# Phage tail tube protein and a two-helix minibinder: questions and answers

Target, phage tail tube protein from Oceanospirillaceae: MAKVAKKLYFDIPTIGRVNSLSGATFNPGGSKRDAVMADTGVAGFTEEPVAPSCEFKIVNTSDIDQNLLRNLVDVNVTVQDDNNKVWVINGAWMTEPPVLSGGEYSCKMQGISADLVK

Starting design, a 94-residue minibinder: SNTDVKVKDIEKDGKTVEVQLFDKDGNKLLTLKREDGKLIAFNADGKEEDPKAIRRRWMKLVQDAAEENGPIELDGKKVTSSEYMQRFIVFLNQ

The two are predicted to dock like this:
């Protein structure tokens, strides 16, 4: 029976397994093609990688702080869904300073590439 | 402040082949260069180092500059850190 995955789990160096609350997302990235226009219409296209990204929230426990999260630079993040698909986001970093609100840090990360490893 | 950075992309045949990162005073801090498909990297003293170590420092410098000063200067133009990182990722993935 096929199961639609609804939960994402993140494993992040030094932090470990992240207890992600509602609103976690993962974009594996890919390629983006943009048309190259000429006076007479489309002459071709350019191709750009779209960086993989993820968003998640971390409960602000006593062992979590802003500096720990900001120092997550060029780390490999493992992403797993409910269907046992596993990706690795290579070279991930925090794209914005983590925001503490309501007892949680909201985190946004982007990486160089993502590989499906399982 | 001293976290301001400027980035210069050097192109050949429409592709970026070398990227250079400078401080606000114009001192070159880091270089990443692609030659025959191989990434090579240099520190501020011109000494070759592991490209992964240089990449990590590069990302950290850009992150710190963006948080403190807002837009990053790329080839004399202000760009967001997201726009800059997209161009950097294109170079890293060539």
């Amino acid at each position: 029976m096929a199961k639609v995955a609804k939960k994402l789990y993140f494993d992040i160096p030094t932090i470990g397994r992240v207890n992600s609350l509602s609103g976690a997302t993962f974009n594996p990235g890919g390629s983006k093609r943009d048309a190259v226009m000429a006076d007479t219409g489309v002459a071709g296209f350019t191709e750009e990688p779209v960086a993989p990204s993820c968003e998640f929230k971390i409960v602000n426990t006593s062992d979590i702080d802003q500096n720990l999260l900001r120092n997550l630079v060029d780390v490999n993040v493992t992403v797993q869904d409910d269907n046992n698909k596993v990706w690795v986001i290579n070279g991930a970093w925090m794209t914005e300073p983590p925001v503490l609100s309501g007892g949680e840090y909201s985190c946004k990360m982007q990486g160089i590439s993502a590989d499906l490893v399982k | 402040s001293n976290t301001d950075v400027k980035v210069k992309d050097i192109e050949k045949d429409g592709k970026t082949v070398e990227v250079q990162l400078f401080d606000k005073d114009g001192n070159k801090l880091l270089t990443l260069k692609r030659e025959d498909g191989k990434l090579i990297a240099f520190n501020a003293d011109g000494k070759e180092e592991d490209p992964k170590a240089i990449r990590r420092r590069w990302m950290k410098l850009v992150q710190d500059a963006a948080e403190e000063n807002g837009p990053i200067e790329l080839d004399g133009k202000k760009v967001t850190s997201s726009e800059y990182m997209q161009r950097f990722i294109v170079f890293l993935n060539q």

The structures and rankings below all come from computation, and no binding has been measured in a laboratory.

## 1. Both helices

Q: How does the variant K52N/R55Y/E67T/Q86H compare with the starting design, the first baseline?

A: It ranks far worse, so the baseline stands. In the baseline, the binder's Arg55, on helix 1, forms a salt bridge with target Asp74 and packs against target Ile112. Glu67 pairs with target Arg70, while Lys52 and Gln86 make only light contacts. The variant has no reliable modelled pose, so its new contacts can't be read. Losing two charged pairings at once may be the cause, but the replacements aren't separated.

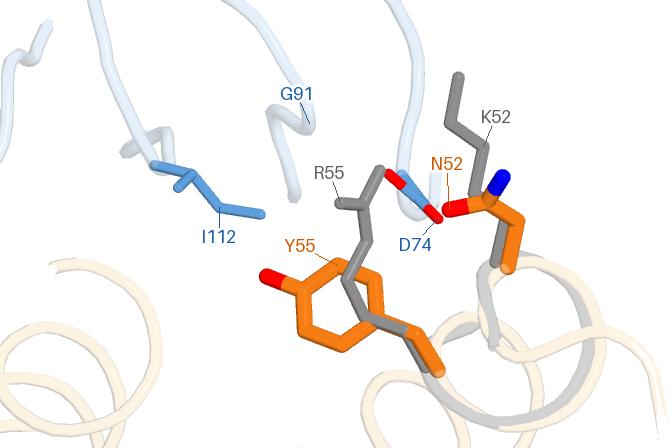
Binder replacements R55Y and K52N laid onto the earlier design's pose, near target Asp74, Gly91 and Ile112; old side chains are gray, new ones orange and target residues blue. In every panel, a dashed line is a polar contact in that particular model; the text counts only contacts that most of the models share.

## 2. Helix 2

Q: What happens with S82N/I89V?

A: This variant comes out ahead in the prediction, and both replacements join the baseline. On helix 2, Ile89 packs on target Ile112; the smaller Val89 packs on both Ile112 and target Trp93. Asn82 now lightly touches target Thr95 and Gln110, where Ser82 had no steady contact. Binder Glu67 loses its packing on target Pro97. The wider nonpolar contact of Val89 may help, though the pair was only tried together.

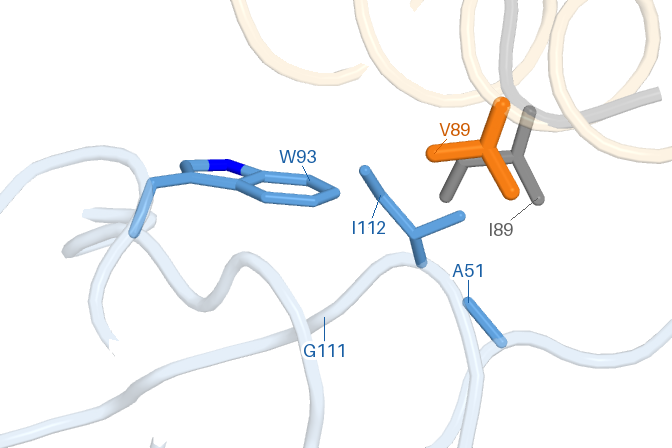
Binder replacement I89V with target Ala51, Trp93, Gly111 and Ile112.

## 3. Four more positions

Q: Does R56K/K60M/E67P/Q86M improve on the new baseline?

A: No, it ranks worse, and the baseline is unchanged. On helix 1, Arg56 hydrogen-bonds to the backbone of target Val73 and Asp74; Lys56 keeps only the packing on Asp74. Met60 still packs on Val73 but loses Lys60's hydrogen bond to target Asn71. Pro67 gives up the salt bridge with target Arg70, and Met86, on helix 2, trades a hydrogen bond to target Gln110 for packing on Ala51. The shared theme is lost polar contact, a likely but unproven reason.

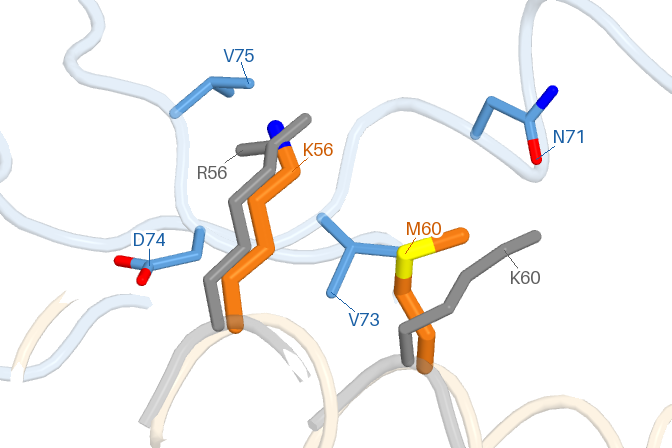
Binder replacements R56K and K60M with target Asn71, Val73, Asp74 and Val75.

## 4. Helix 1

Q: How does R55I/R56L/K60N/Q63E fare?

A: Its modelled interaction is much weaker, so nothing is carried forward. Three of these helix 1 positions lose a positive charge, and the fourth gains a negative one. In the baseline, Arg55 and Arg56 both engage target Asp74, Lys60 bonds to Asn71, and Gln63 packs on Val73 and hydrogen-bonds to the backbone of target Met94. No dependable pose replaces that arrangement. Weaker attraction to the acidic Asp74 is a plausible reason, but the blame can't be divided.

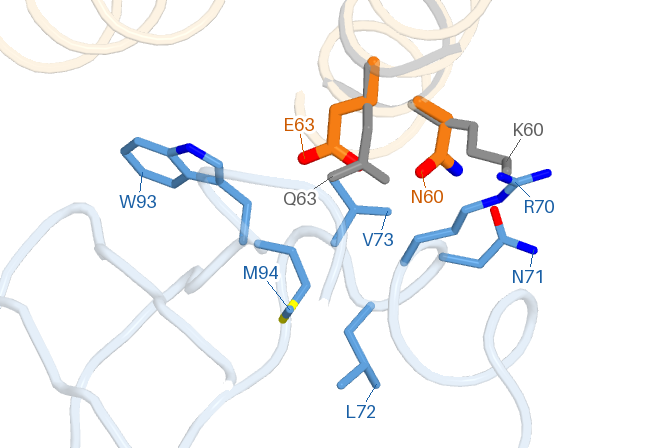
Binder replacements Q63E and K60N laid onto the earlier design's pose, with target Arg70, Asn71, Leu72, Val73, Trp93 and Met94.

## 5. Position 85

Q: What does M85Q do on its own?

A: It falls far behind in the prediction, and Met85 stays. This helix 2 residue packs on target Trp93, a large aromatic side chain. Gln85 is similar in length but polar, and the model finds no trustworthy pose with it. As this is a single replacement, the drop belongs to it; a poorer match to the nonpolar face of Trp93 is the probable reason.

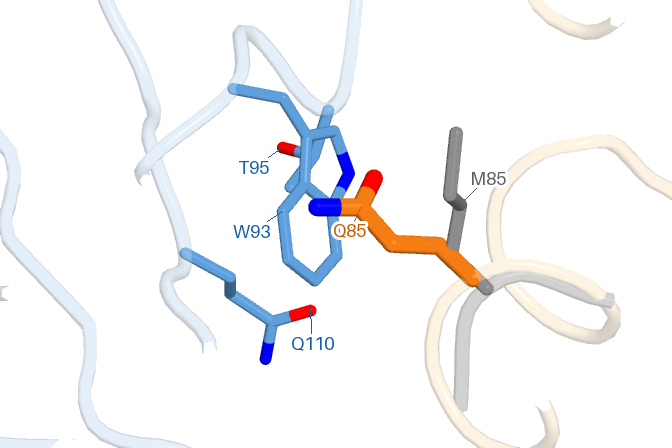
Binder replacement M85Q laid onto the earlier design's pose, with target Trp93, Thr95 and Gln110.

## 6. Positions 59 and 82

Q: Can M59L/N82H hold the interface?

A: It is expected to be a far weaker binder than the baseline, which stays in place. Leu59, on helix 1, keeps its packing on target Trp93 but exchanges Asp74 for Val73. His82, on helix 2, grazes Gln110 and no longer reaches Thr95. Elsewhere, Asp64 gains a salt bridge with target Arg70 and Ser81 a hydrogen bond to the backbone of Thr95, while Lys60 moves close to the like-charged Arg70. These mixed changes don't account for so large a drop.

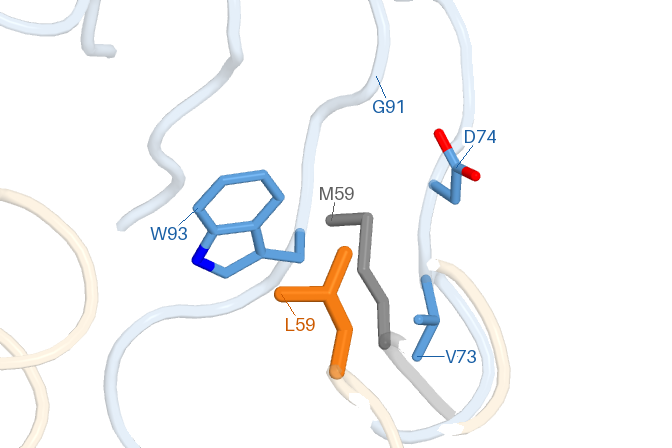
Binder replacement M59L with target Val73, Asp74, Gly91 and Trp93.

## 7. Position 64

Q: Does D64A matter?

A: Yes: the variant ranks worse, and Asp64 is retained. Neither Asp64 nor Ala64, on helix 1, has a steady target contact in these models. The visible losses are at neighbors: Arg56 drops its hydrogen bond to the backbone of target Val73, and Lys60 drops its bond to Asn71. The effect therefore looks indirect, and the contacts don't show how the lost negative charge produces it.

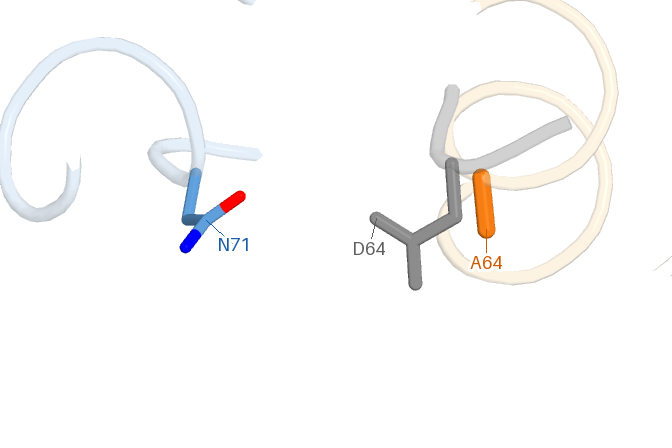
Binder replacement D64A with target Asn71.

## 8. Position 60

Q: What follows from K60Y?

A: The modelled interaction gets much weaker, and Lys60 remains in the baseline. Yet Tyr60, on helix 1, still packs on target Val73 and hydrogen-bonds to the backbone of Asn71, where Lys60 bonded to Asn71 itself. Met59 even gains packing on Ile112, and Val90 on Pro49. The contact list gives no explanation; the bulk of the aromatic ring or the missing positive charge may be at fault.

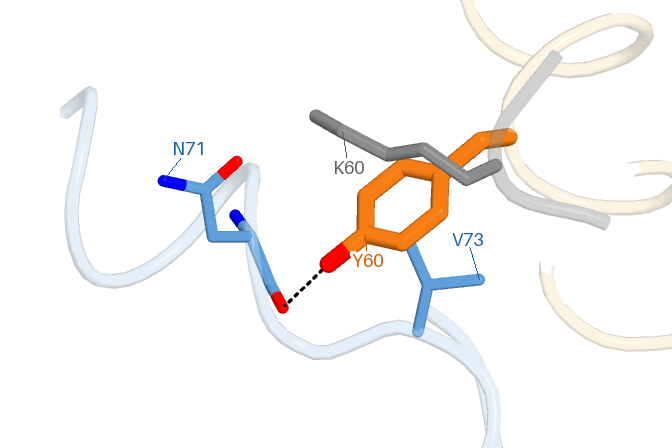
Binder replacement K60Y with target Asn71 and Val73.

## 9. One position on each helix

Q: How does M59D/L92Y rank?

A: Far worse than the baseline, which is kept. Met59, on helix 1, packs on target Asp74 and Trp93; Leu92, on helix 2, packs on Ile112. With both replaced, no pose can be relied on. Asp59 would put a negative charge near the negative Asp74, so repulsion is a reasonable suspicion, but the contribution of Tyr92 is unknown.

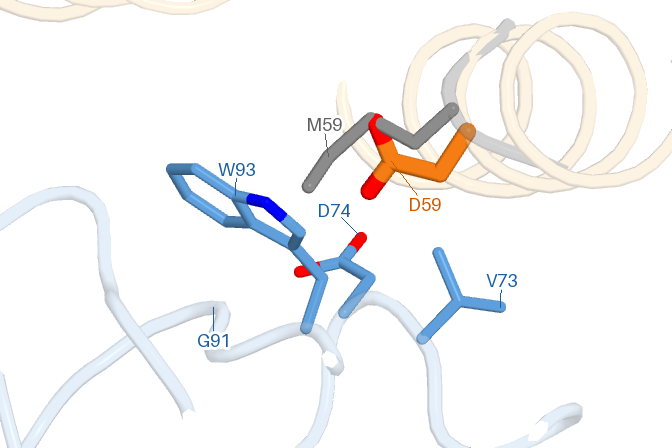
Binder replacement M59D laid onto the earlier design's pose, with target Val73, Asp74, Gly91 and Trp93.

## 10. Position 81

Q: Is S81M useful at the edge of helix 2?

A: The variant comes out behind in the prediction, so Ser81 stays for now. Ser81 has no steady target contact, whereas Met81 makes slight ones with target Trp93, Met94 and Thr95. Met59 gains packing on Ile112 and Val89 on Ala51, but Gln86 loses its hydrogen bond to Gln110. Perhaps the new nonpolar side chain, which makes no polar bond, adds too little to offset that loss.

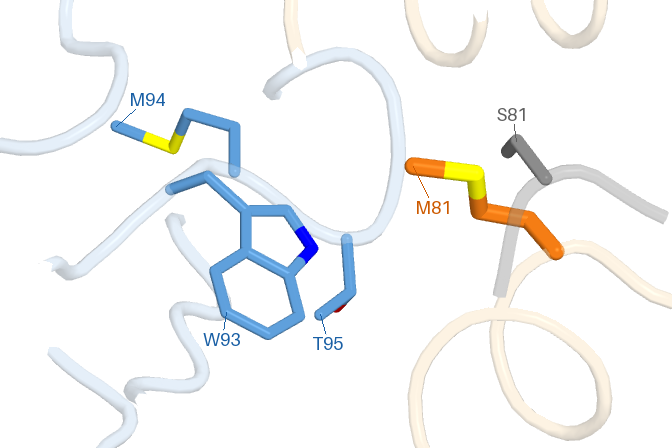
Binder replacement S81M with target Trp93, Met94 and Thr95.

## 11. More bulk on helix 1

Q: What does R56K/M59F/D64F/N82Q change?

A: It ranks far worse, and none of it is kept. Phe59 packs on target Val73, Asp74 and Ile112 but gives up Trp93. Phe64 reaches Arg70, Met94, Glu96 and Pro97. Against those gains, Lys56 only skims Val73 and Asp74, Gln82 has no steady contact, and Lys60 loses its bond to Asn71. Glu67 also loses its salt bridge with Arg70, though Glu68 forms one. Added aromatic packing seemingly doesn't repay the lost polar contacts, but the four replacements remain entangled.

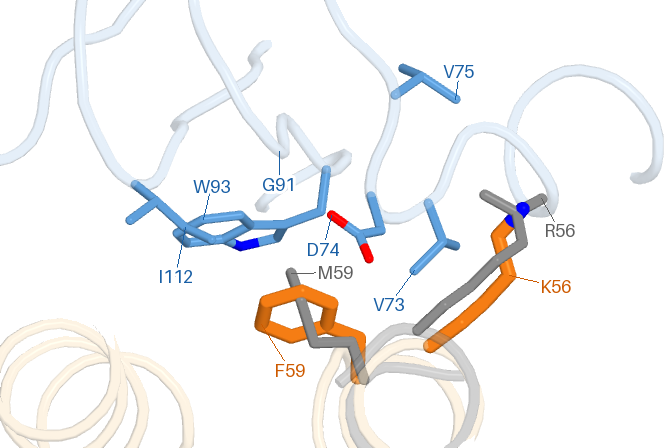
Binder replacements M59F and R56K with target Val73, Asp74, Val75, Gly91, Trp93 and Ile112.

## 12. Position 55

Q: What if R55M is the only replacement?

A: The variant is expected to be a far weaker binder, and Arg55 stays. Met55 could still offer nonpolar contact to target Ile112, but it has no charge with which to pair with Asp74. The model settles on no dependable pose. Here the drop can be assigned to position 55, with the lost salt bridge as its likely source.

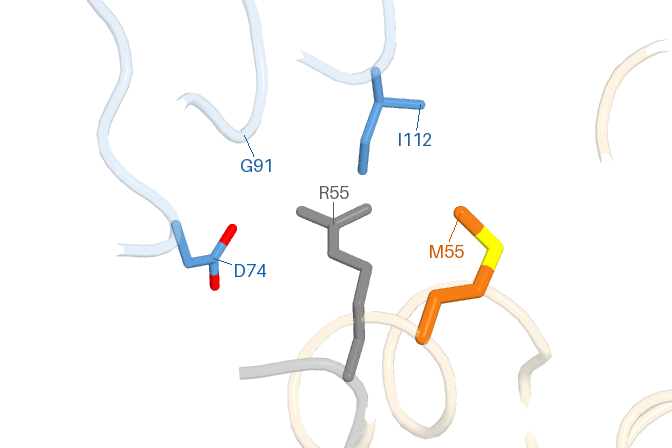
Binder replacement R55M with target Asp74, Gly91 and Ile112.

## 13. Position 55 again

Q: Does R55H do the job instead?

A: It ranks far worse too, leaving the baseline as it was. Histidine is shorter than arginine and usually mostly uncharged near neutral pH, so it is a weaker partner for target Asp74. Again there is no pose from which to read new contacts, and a lost or weakened salt bridge is the natural inference.

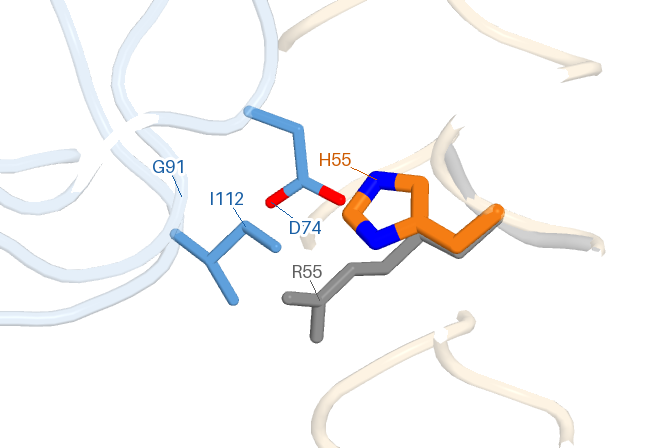
Binder replacement R55H laid onto the earlier design's pose, with target Asp74, Gly91 and Ile112.

## 14. Away from the target

Q: How does T3D/D4S/L61S/V62I behave?

A: It ranks about level with the baseline and isn't adopted. Positions 3 and 4 lie in a loop, 61 and 62 on helix 1, and none has a steady target contact before or after. The one recorded shift is at Met59, which swaps packing on target Trp93 for Ile112. Little change is unsurprising when the replaced side chains don't meet the target.

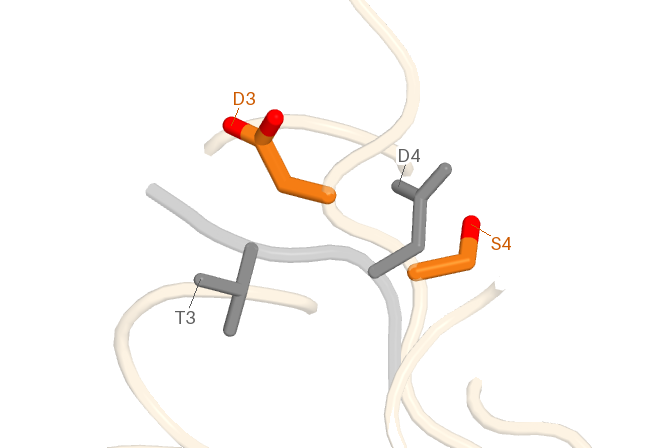
Binder replacements T3D and D4S, with no target residue close enough to be drawn.

## 15. Position 56

Q: And R56H?

A: The modelled interaction gets stronger, and His56 enters the baseline. Arg56 hydrogen-bonds to the backbone of target Val73 and Asp74. His56 lets those go, hydrogen-bonds to Asp74 itself and still packs on it, while Lys60 loses its bond to Asn71. The gain comes despite fewer listed contacts; a compact polar side chain may simply suit this spot beside Asp74 better.

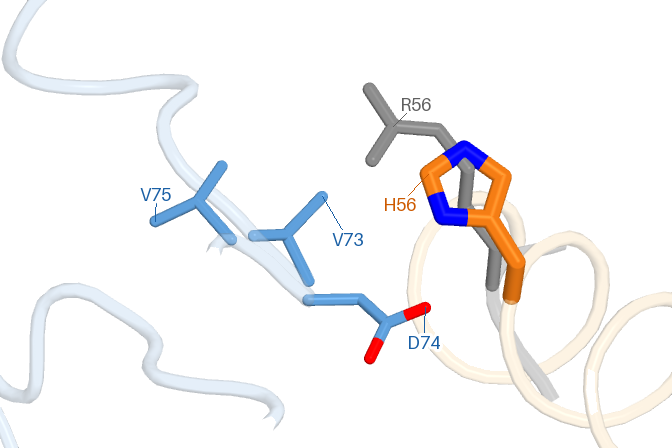
Binder replacement R56H with target Val73, Asp74 and Val75.

## 16. Four positions at the core

Q: Can R55Y/Q63M/M85F/Q86V better the His56 baseline?

A: It comes out far behind in the prediction, so the baseline holds. Arg55 again loses its charge opposite target Asp74. Met63 can't reproduce Gln63's side-chain hydrogen bond to the backbone of Leu72, and Val86 can't replace Gln86's bond to Gln110. Phe85 stays nonpolar near Trp93, but no reliable pose shows whether it fits. The loss at Arg55 alone could be enough, given the single replacements there.

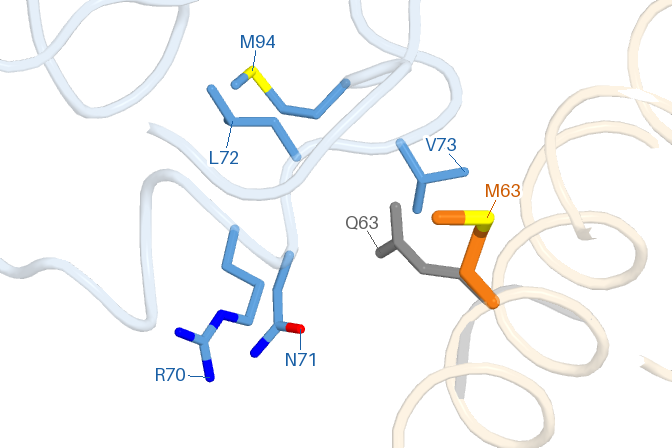
Binder replacement Q63M laid onto the earlier design's pose, with target Arg70, Asn71, Leu72, Val73 and Met94.

## 17. Loop, strand and both helices

Q: What does D4A/E11K/E67N/S81K bring?

A: It ranks better, and all four replacements are carried forward. Asn67 exchanges the salt bridge with target Arg70 for hydrogen bonds to that residue's backbone and to Asn71. Lys81 hydrogen-bonds to the backbone of Met94 and packs on Thr95, and the existing Asn82 gains a hydrogen bond to the backbone of Thr95. Ala4 and Lys11 have no steady contact. The new polar bonds probably help, but no single replacement can take the credit.

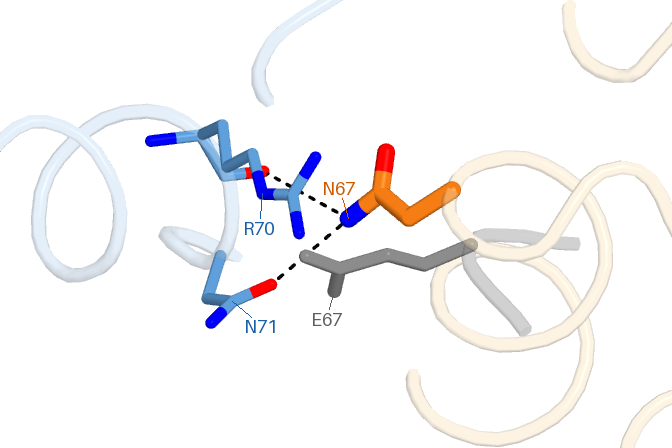
Binder replacement E67N with target Arg70 and Asn71.

## 18. Positions 19 and 90

Q: Does V19M/V90K alter the ranking?

A: Barely: it sits about even with the baseline, and neither replacement is kept. Val90, on helix 2, packs on target Pro49, and Lys90 has no steady contact. Met59 also loses its packing on Trp93, while position 19, on a strand, touches nothing before or after. The Pro49 contact therefore seems to contribute little, unless Met19 masks a cost.

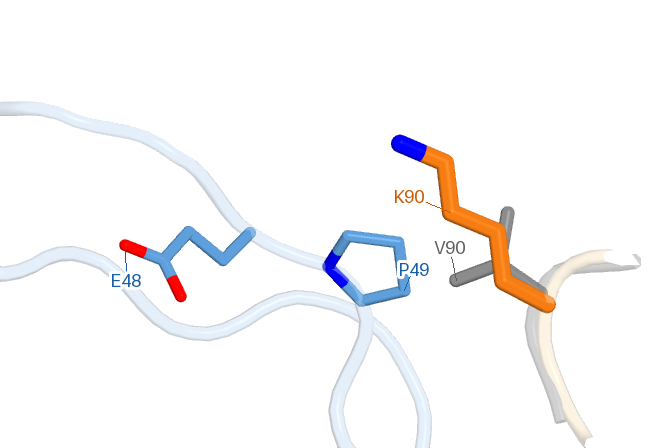
Binder replacement V90K with target Glu48 and Pro49.

## 19. Four positions across the helices

Q: How does K52D/Q63M/M85I/V90D do?

A: It ranks far worse, and the baseline is unchanged. Met63 lacks the polar group Gln63 uses to hydrogen-bond to the backbone of target Arg70 and Leu72. Ile85 is nonpolar but shaped differently from Met85, which packs on Trp93. Asp52 puts a negative charge where Lys52 lightly touches Asp74, so repulsion may contribute. Without a trustworthy pose, the shares can't be told apart.

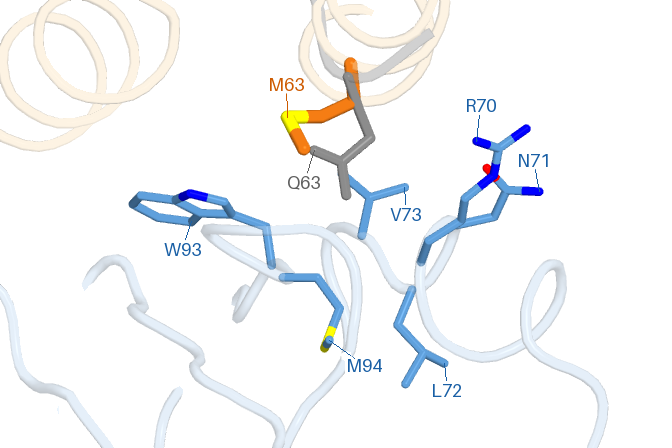
Binder replacement Q63M laid onto the earlier design's pose, with target Arg70, Asn71, Leu72, Val73, Trp93 and Met94.

## The final design

Q: Which design ends up best overall?

A: The one from variant 17, which ranks far better than the starting design in the prediction. It combines S82N/I89V, R56H and D4A/E11K/E67N/S81K.

Final design: SNTAVKVKDIKKDGKTVEVQLFDKDGNKLLTLKREDGKLIAFNADGKEEDPKAIRHRWMKLVQDAANENGPIELDGKKVTKNEYMQRFVVFLNQ

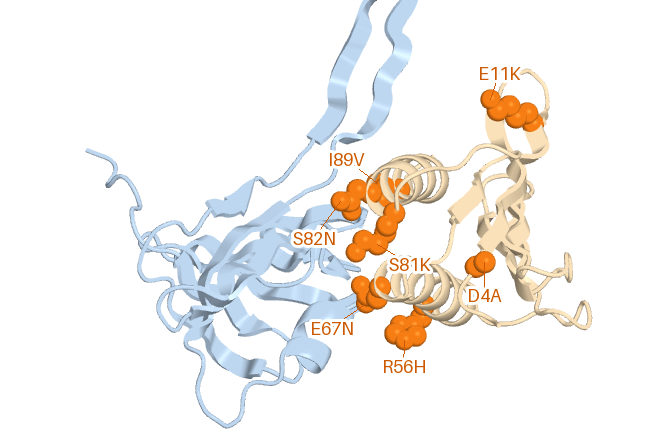
The whole final complex, with the target in pale blue, the binder in pale orange and the side chains that differ from the start as orange spheres.

## What this target wants

Q: What do the predictions favor in a binder for this site?

A: They favor a positive charge facing target Asp74. Arg55 is the clearest case: Met and His each fail there alone, and Tyr and Ile fail in combinations. Next to it, His56 beats Arg56, while Lys and Leu appear only in losing groups.

Nonpolar side chains suit the surface around Trp93 and Ile112. Met85 is best kept, since Gln fails alone and Phe and Ile fail in company. Met59 and Leu92 also look worth keeping, though their replacements were never tested singly. Val89 belongs to a winning pair.

Along the target's 70–73 and 94–95 stretches, polar side chains that reach the backbone look useful: Gln63, Asn67, Lys81 and Asn82. The evidence for the last three comes from combinations. Lys60 is preferred to Tyr, even though the contacts don't say why.

The predictions advise against removing Arg55's charge, making position 85 polar, or placing Met at 81. Asp64 deserves caution despite its lack of steady contact. Position 90 seems more tolerant, at least of Lys.